User: Which surface of the DUF1330 domain-containing protein from Chloroflexota bacterium does this 90-residue minibinder cover?

Target: MSAYVIAQFDVNDVDMYYEYASKIFETTKGYGGRILAANDAEVREGSIPHLRTIVGEFPSLEKARAWYESEGYQAIIGLRHNSTTGHLFMVEGLVMPPRDNKAGE

Starting binder: NELEKLLDELAKKMKEVLKAKAKDKGISEAEVDSKISKVMSETAKKVKDLKKPSDLLYVMIKAAAKIFGGIASKSILDMWVFSAYSVLNQ

Predicted starting complex, target first:
């Protein structure tokens, strides 16, 4: 089962935030993580407190937790905490069948 | 060197991504090309002093923040970061 790390925040310090963003990729390599989305949310209904939305995917919730707790991520987490206001949370995914509508298949 | 090859790959990816989005963002393709060239030129001046991909990405993103600053800065910087992740995942 995949797991998703979702963060929604406002960027208060642009330089510090993008220092964090430049470094986070290397922290995910040993845990199978990849970034699926990094943009401002398009609000269709209701309201949300922070528009900037990051979605990361990991092979499992255990991998996502291990990444979050890893020495590599913890070494840079202060850059996010000190440059943004918002939230980070995790959601375990469903077991999904392979998509059969990939291009060229 | 390896980081110079990576910079070339990043330049190609950024041109692809930003040109595809230029009409949606109301940004001239000529202005996008000019600013990408400046980012790549400034980053290239420092590449031989760098040791690993994250160092290159940081230098490139700082140059992009300077050159793309103002109104378009966050959306374009996110495209820089996301495009770089796509290249580094290969």
């Amino acid at each position: 089962m995949s797991a998703y790390v979702i963060a929604q925040f406002d960027v208060n310090d642009v330089d510090m935030y993008y220092e964090y963003a430049s470094k986070i990729f290397e922290t995910t390599k040993g845990y199978g993580g990849r970034i699926l989305a990094a943009n401002d949310a398009e609000v269709r209904e209701g309201s949300i407190p922070h528009l900037r939305t990051i979605v990361g995917e990991f092979p499992s919730l255990e991998k996502a937790r291990a990444w979050y707790e890893s020495e590599g991520y913890q070494a840079i987490i202060g850059l996010r905490h000190n440059s943004t206001t918002g939230h980070l949370f995790m959601v375990e995914g469903l077991v999904m069948p392979p998509r059969d509508n990939k291009a060229g298949e | 060197n390896e980081l110079e090859k990576l910079l070339d790959e990043l330049a190609k990816k950024m041109k692809e991504v930003l040109k595809a989005k230029a009409k949606d963002k109301g940004i001239s393709e000529a202005e996008v090309d000019s600013k990408i060239s400046k980012v790549m030129s400034e980053t290239a001046k420092k590449v031989k002093d760098l040791k690993k991909p994250s160092d290159l990405l940081y230098v490139m993103i700082k140059a992009a923040a300077k050159i793309f600053g103002g109104i378009a800065s966050k959306s374009i910087l996110d495209m820089w970061v996301f495009s770089a992740y796509s290249v580094l995942n290969q």

Expert: Its helices 3 and 4 cover the target's helical face around Y18, S22 and F25, and neighbouring strands carrying I35, A38 and R52. Every structure and effect on binding here is a computational prediction, not a measurement. Each mutant is compared with the template, the best binder so far.

User: Binder M79 has no steady contact, while Y85 touches target I35 and hydrogen-bonds to A21's backbone. How does M79S/Y85Q compare in affinity?

Expert: It is predicted to outperform the start, and becomes the template. S79 hydrogen-bonds to target N39, while Q85 lies against F25, R34 and I35 and bonds to I35's backbone. Either new polar pairing could explain the gain.

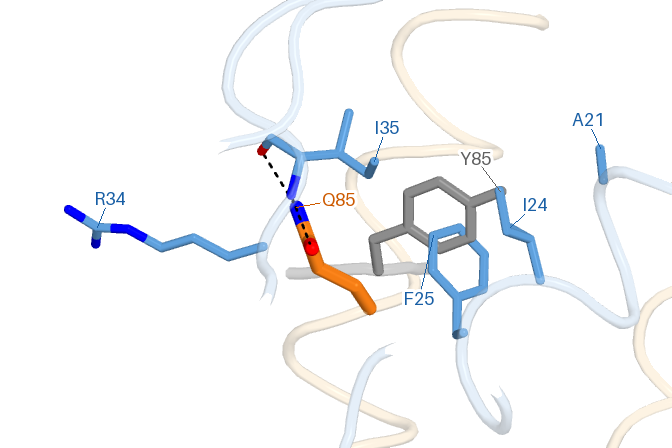
Y85Q near target A21, F25, R34 and I35, with the old side chain gray, the new orange and target residues blue. Each close-up shows one of several predicted models, with close polar atoms joined by dashes; only those that persist from model to model count as bonds in the text.

User: How does S75K/S79T/F82V/Q85F affect the favourability of binding? Binder S75 has no steady partner, F82 nestles among target Y17, F25, I35, A38 and I54, and S79 and Q85 make those new bonds.

Expert: Predicted favourability drops sharply, with no reliable binding pose. Shrinking F82 may leave a hydrophobic hollow unfilled, though the other changes could contribute.

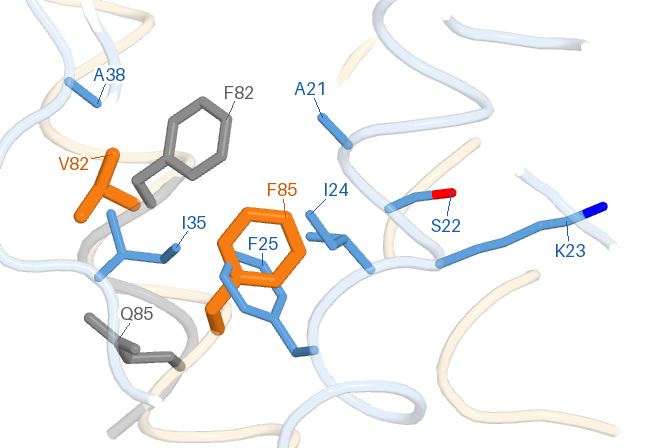
F82V/Q85F laid onto the template's pose, near target F25, I35 and A38.

User: Binder K74 lacks a steady contact. Would K74E lose grip?

Expert: No, its modelled grip stays about the same, so the template stands. E74 only grazes target V14, Y18 and R52, perhaps too lightly for the charge reversal to matter.

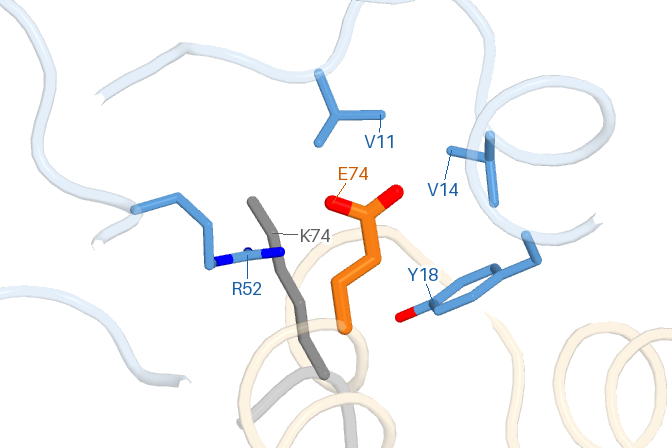
K74E near target V11, V14, Y18 and R52.

User: Summarise S54T/K62H, where binder S54 rests on target K23 and K62 brushes D15.

Expert: Greatly reduced binding is predicted, and placement becomes uncertain. These light contacts do not explain so large a loss.

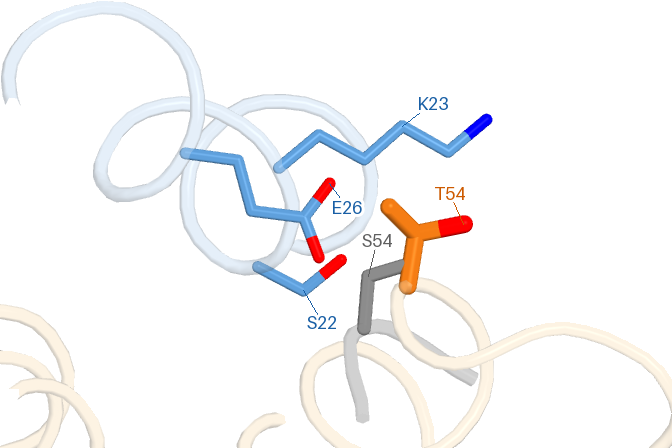
S54T laid onto the template's pose, near target S22, K23 and E26.

User: Binder L57 sits against target S22 and F25, and S79 bonds to N39. How does L57R/S79A compare?

Expert: Its predicted affinity falls far short, with no dependable pose. Arginine brings charge to a greasy contact and alanine cannot make the side-chain hydrogen bond, so either may be responsible.

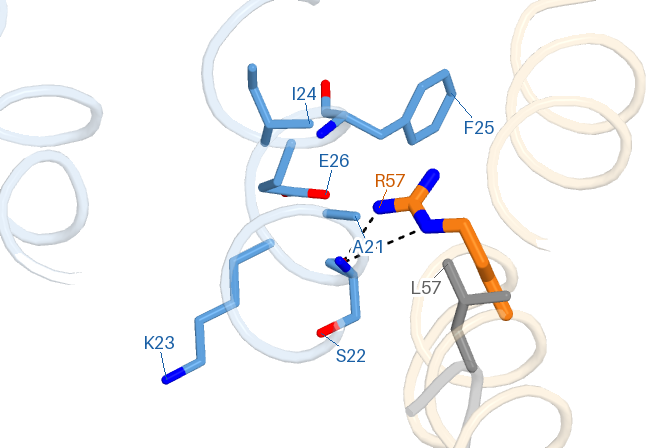
L57R near target S22, F25 and E26.

User: Binder L77 leans on target Y18. What happens to favourability with L77I/S79Q, which also replaces N39's partner?

Expert: It goes up in the prediction, and both changes are kept. I77 still meets target Y18, while Q79 both bonds to N39 and lies against it, perhaps thanks to its longer reach. Binder D78 also gains a hydrogen bond to target Y17.

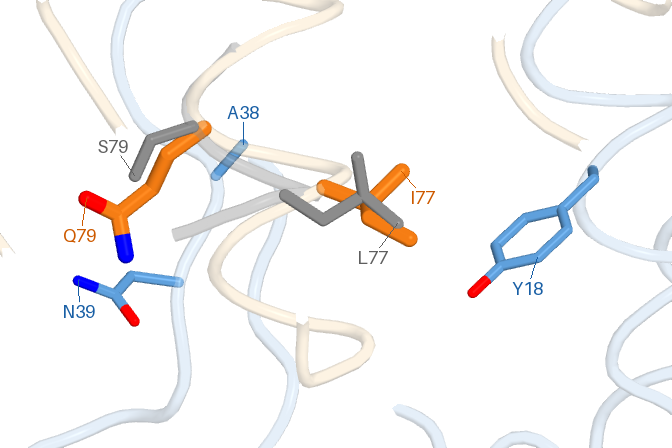
L77I/S79Q near target Y18, A38 and N39.

User: Would L57F/Q79F lose grip? Binder L57 touches target S22 and F25, and Q79 holds N39.

Expert: Yes, its grip is expected to loosen greatly, and no trustworthy pose emerges. A ring may crowd position 57, or the lost amide may leave target N39 unpaired.

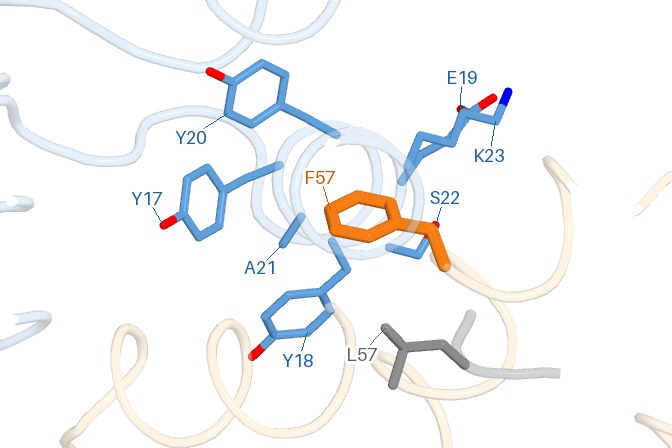
L57F laid onto the template's pose, near target Y18, A21 and S22.

User: Binder S75 skims target A38, N39, D40 and R52. Sum up S75D.

Expert: Reduced binding is predicted. D75 finds no steady partner, and binder D78 loses target Y17. Repulsion from target D40 is a plausible cause.

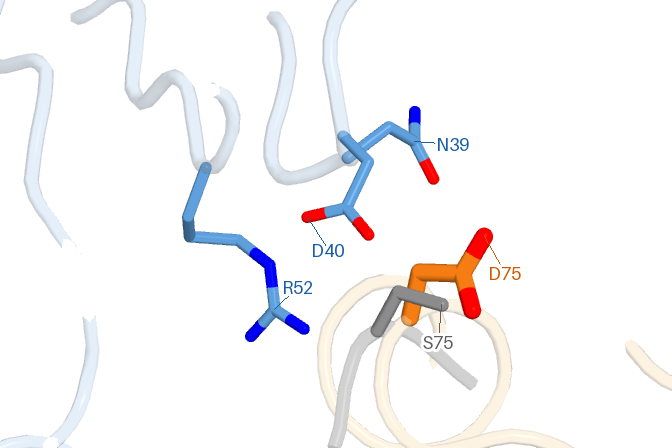
S75D near target N39, D40 and R52.

User: Binder K74 now touches target V11 and V14, and L88 touches F25. How does K74A/L88M compare?

Expert: It beats the template in predicted affinity and replaces it. A74 only brushes target Y18 and R52, M88 keeps F25, and binder S54 gains a hydrogen bond to target E26. Flexible methionine may fit the ring better, but its share cannot be separated.

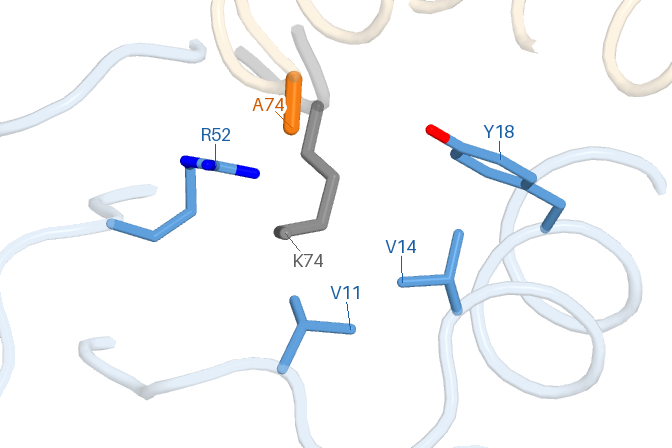
K74A near target V11, V14, Y18 and R52.

User: How does Y58T/V81F/Q85M/Q90W affect favourability? Binder Y58 covers target Y18 and E19, V81 meets F25, Q85 bonds to I35's backbone, and Q90 grazes K29.

Expert: Computed favourability falls steeply, leaving the pose unresolved. Losing an aromatic contact, crowding target F25 or removing a hydrogen bond could each contribute.

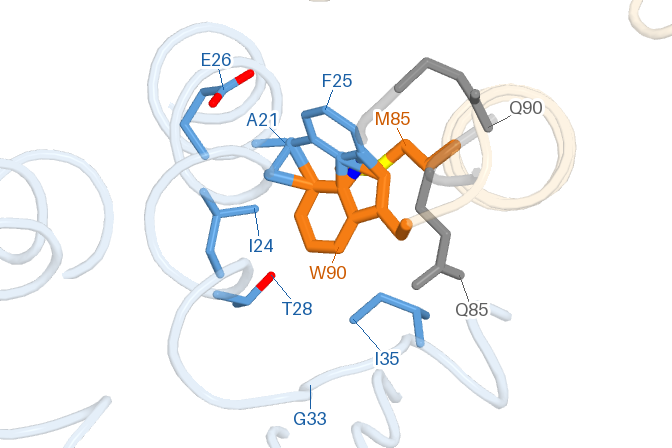
Q85M/Q90W near target F25, T28, G33 and I35.

User: Would D33N/A74E/S75A/S86D lose grip? Binder D33 and S86 have no steady contacts, A74 brushes target Y18 and R52, and S75 skims A38, N39, D40 and R52.

Expert: No, its predicted grip tightens, and all are carried forward. E74 settles against target V14, A75 skims the same patch, and N33 and D86 remain unengaged. The contacts offer little explanation, especially as glutamate at 74 was earlier neutral against lysine.

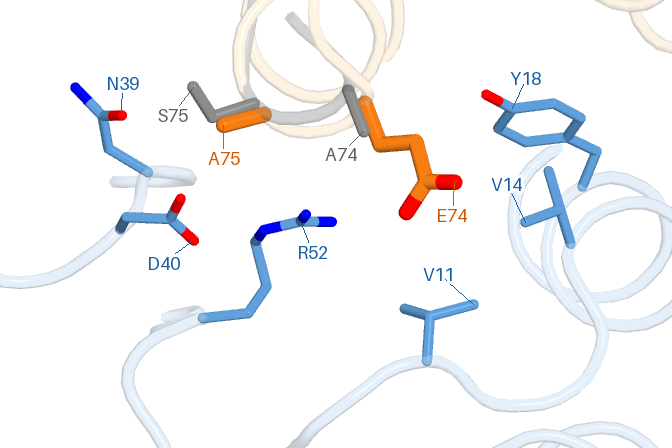
A74E/S75A near target V14, N39, D40 and R52.

User: Binder S54 touches target K23 and bonds to E26, while Q90 grazes K29. Summarise S54P/Q90D.

Expert: Weaker binding is expected. P54 rests against target K23 and E26 without the hydrogen bond, and D90 has no steady contact. Proline lacks both a hydroxyl and a backbone NH, which may account for the loss.

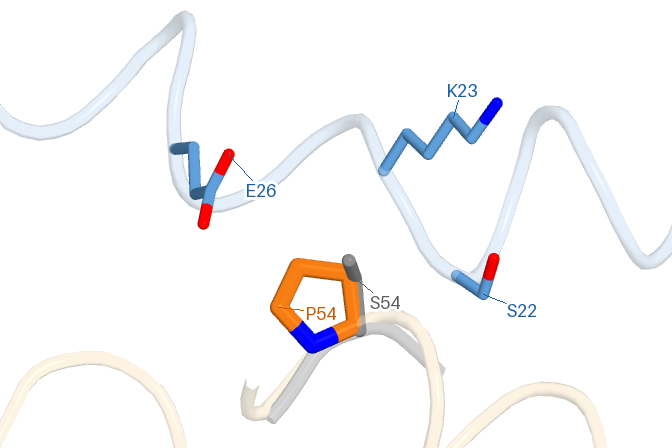
S54P near target S22, K23 and E26.

User: How does I77W/Q85F compare? Binder I77 touches target Y18, and Q85 contacts F25, R34 and I35.

Expert: It falls short in predicted affinity. W77 stays on target Y18, and F85 additionally reaches T28 and G33 but cannot bond to I35's backbone. Binder N89 also loses its hold on target K29. The extra surface apparently does not repay the lost bonds.

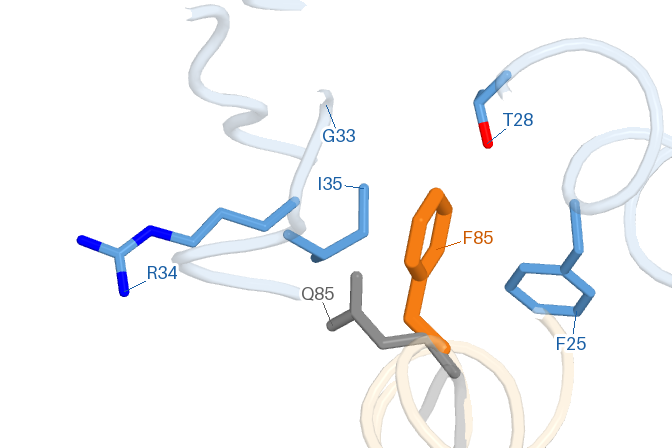
Q85F near target F25, T28, G33, R34 and I35.

User: What does Y58W/A75G/F82W/Q85Y do to favourability? Binder Y58 covers target Y18 and E19, A75 skims the N39 patch, F82 sits between F25 and A38, and Q85 bonds to I35.

Expert: It goes down in the model. W58 spreads to target D15 and S22, W82 bonds to Y17, Y85 bonds to G33's backbone instead of I35's, and G75 loses contact. Binder V81 parts from target F25, so the larger rings may disturb the fit; glycine may also weaken the helix.

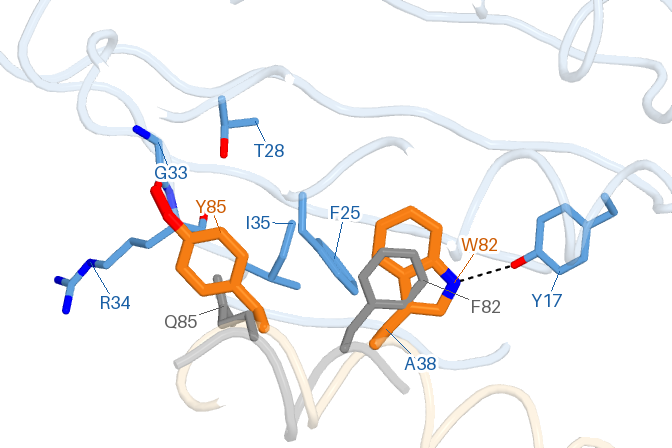
F82W/Q85Y near target Y17, F25, G33 and I35.

User: Binder V81 touches target F25. Would V81I lose grip?

Expert: No, its computed grip tightens, making it the template. I81 spans target Y18, A21 and F25, and binder I61 gains S22. The extra methylene probably fills spare hydrophobic space.

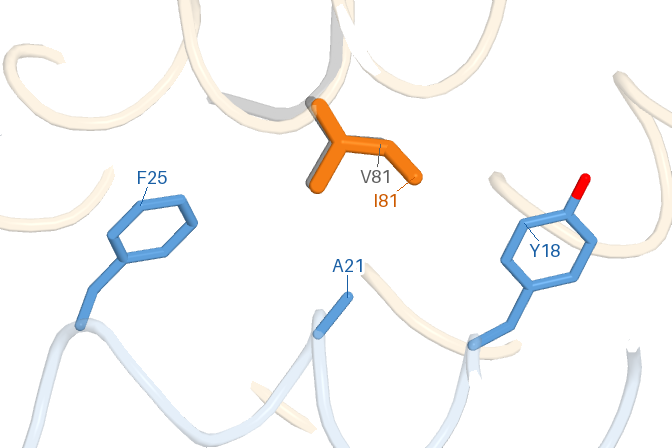
V81I near target Y18, A21 and F25.

User: Summarise S54Q/I81A, which replaces that isoleucine and the serine bonded to target E26.

Expert: Much weaker binding is predicted. Q54 keeps target K23 but loses the E26 bond, and A81 hardly reaches F25. An emptied hydrophobic space likely hurts, though the lost bond may too.

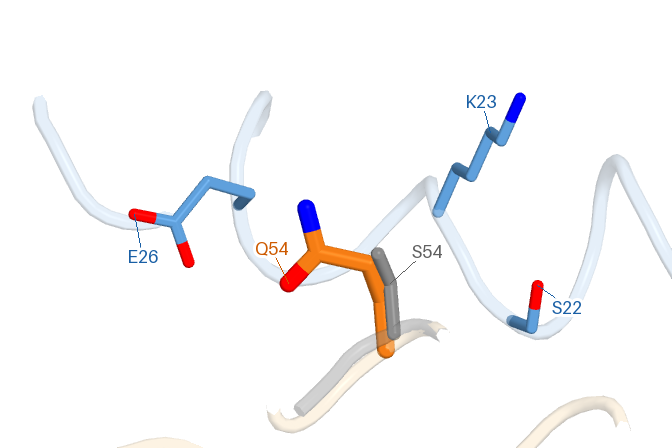
S54Q near target S22, K23 and E26.

User: Which design is best overall, and what does this target want?

Expert: The template carrying V81I, predicted to bind far better than the start, with a confidently modelled interface: NELEKLLDELAKKMKEVLKAKAKDKGISEAEVNSKISKVMSETAKKVKDLKKPSDLLYVMIKAAAKIFGGIASEAIIDQWIFSAQDVMNQ

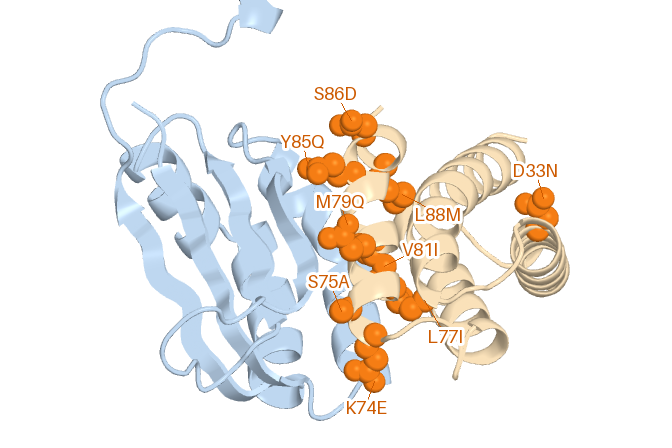
The final complex, target pale blue and binder pale orange, with side chains that differ from the start as orange spheres.

Expert: The predictions favor a fitted hydrophobic core, with binder L57, Y58, I61, I77, I81 and M88 over the target's Y18-to-F25 face and F82 reaching I35, A38 and I54. Isoleucine at 81 is the one gain traced to a single change.

Around that core, they favor polar partners: binder S54 for target E26, D78 for Y17 and R52, Q79 for N39, Q85 for I35's backbone, and N89 for K29. Binder position 74 is tolerant, while 75 suits alanine or serine.

They disfavor aspartate at 75 and, with less certainty because the changes came in groups, shrinking 81 or 82, replacing S54 or L57, and putting larger rings in the core or aromatics at 79 and 85.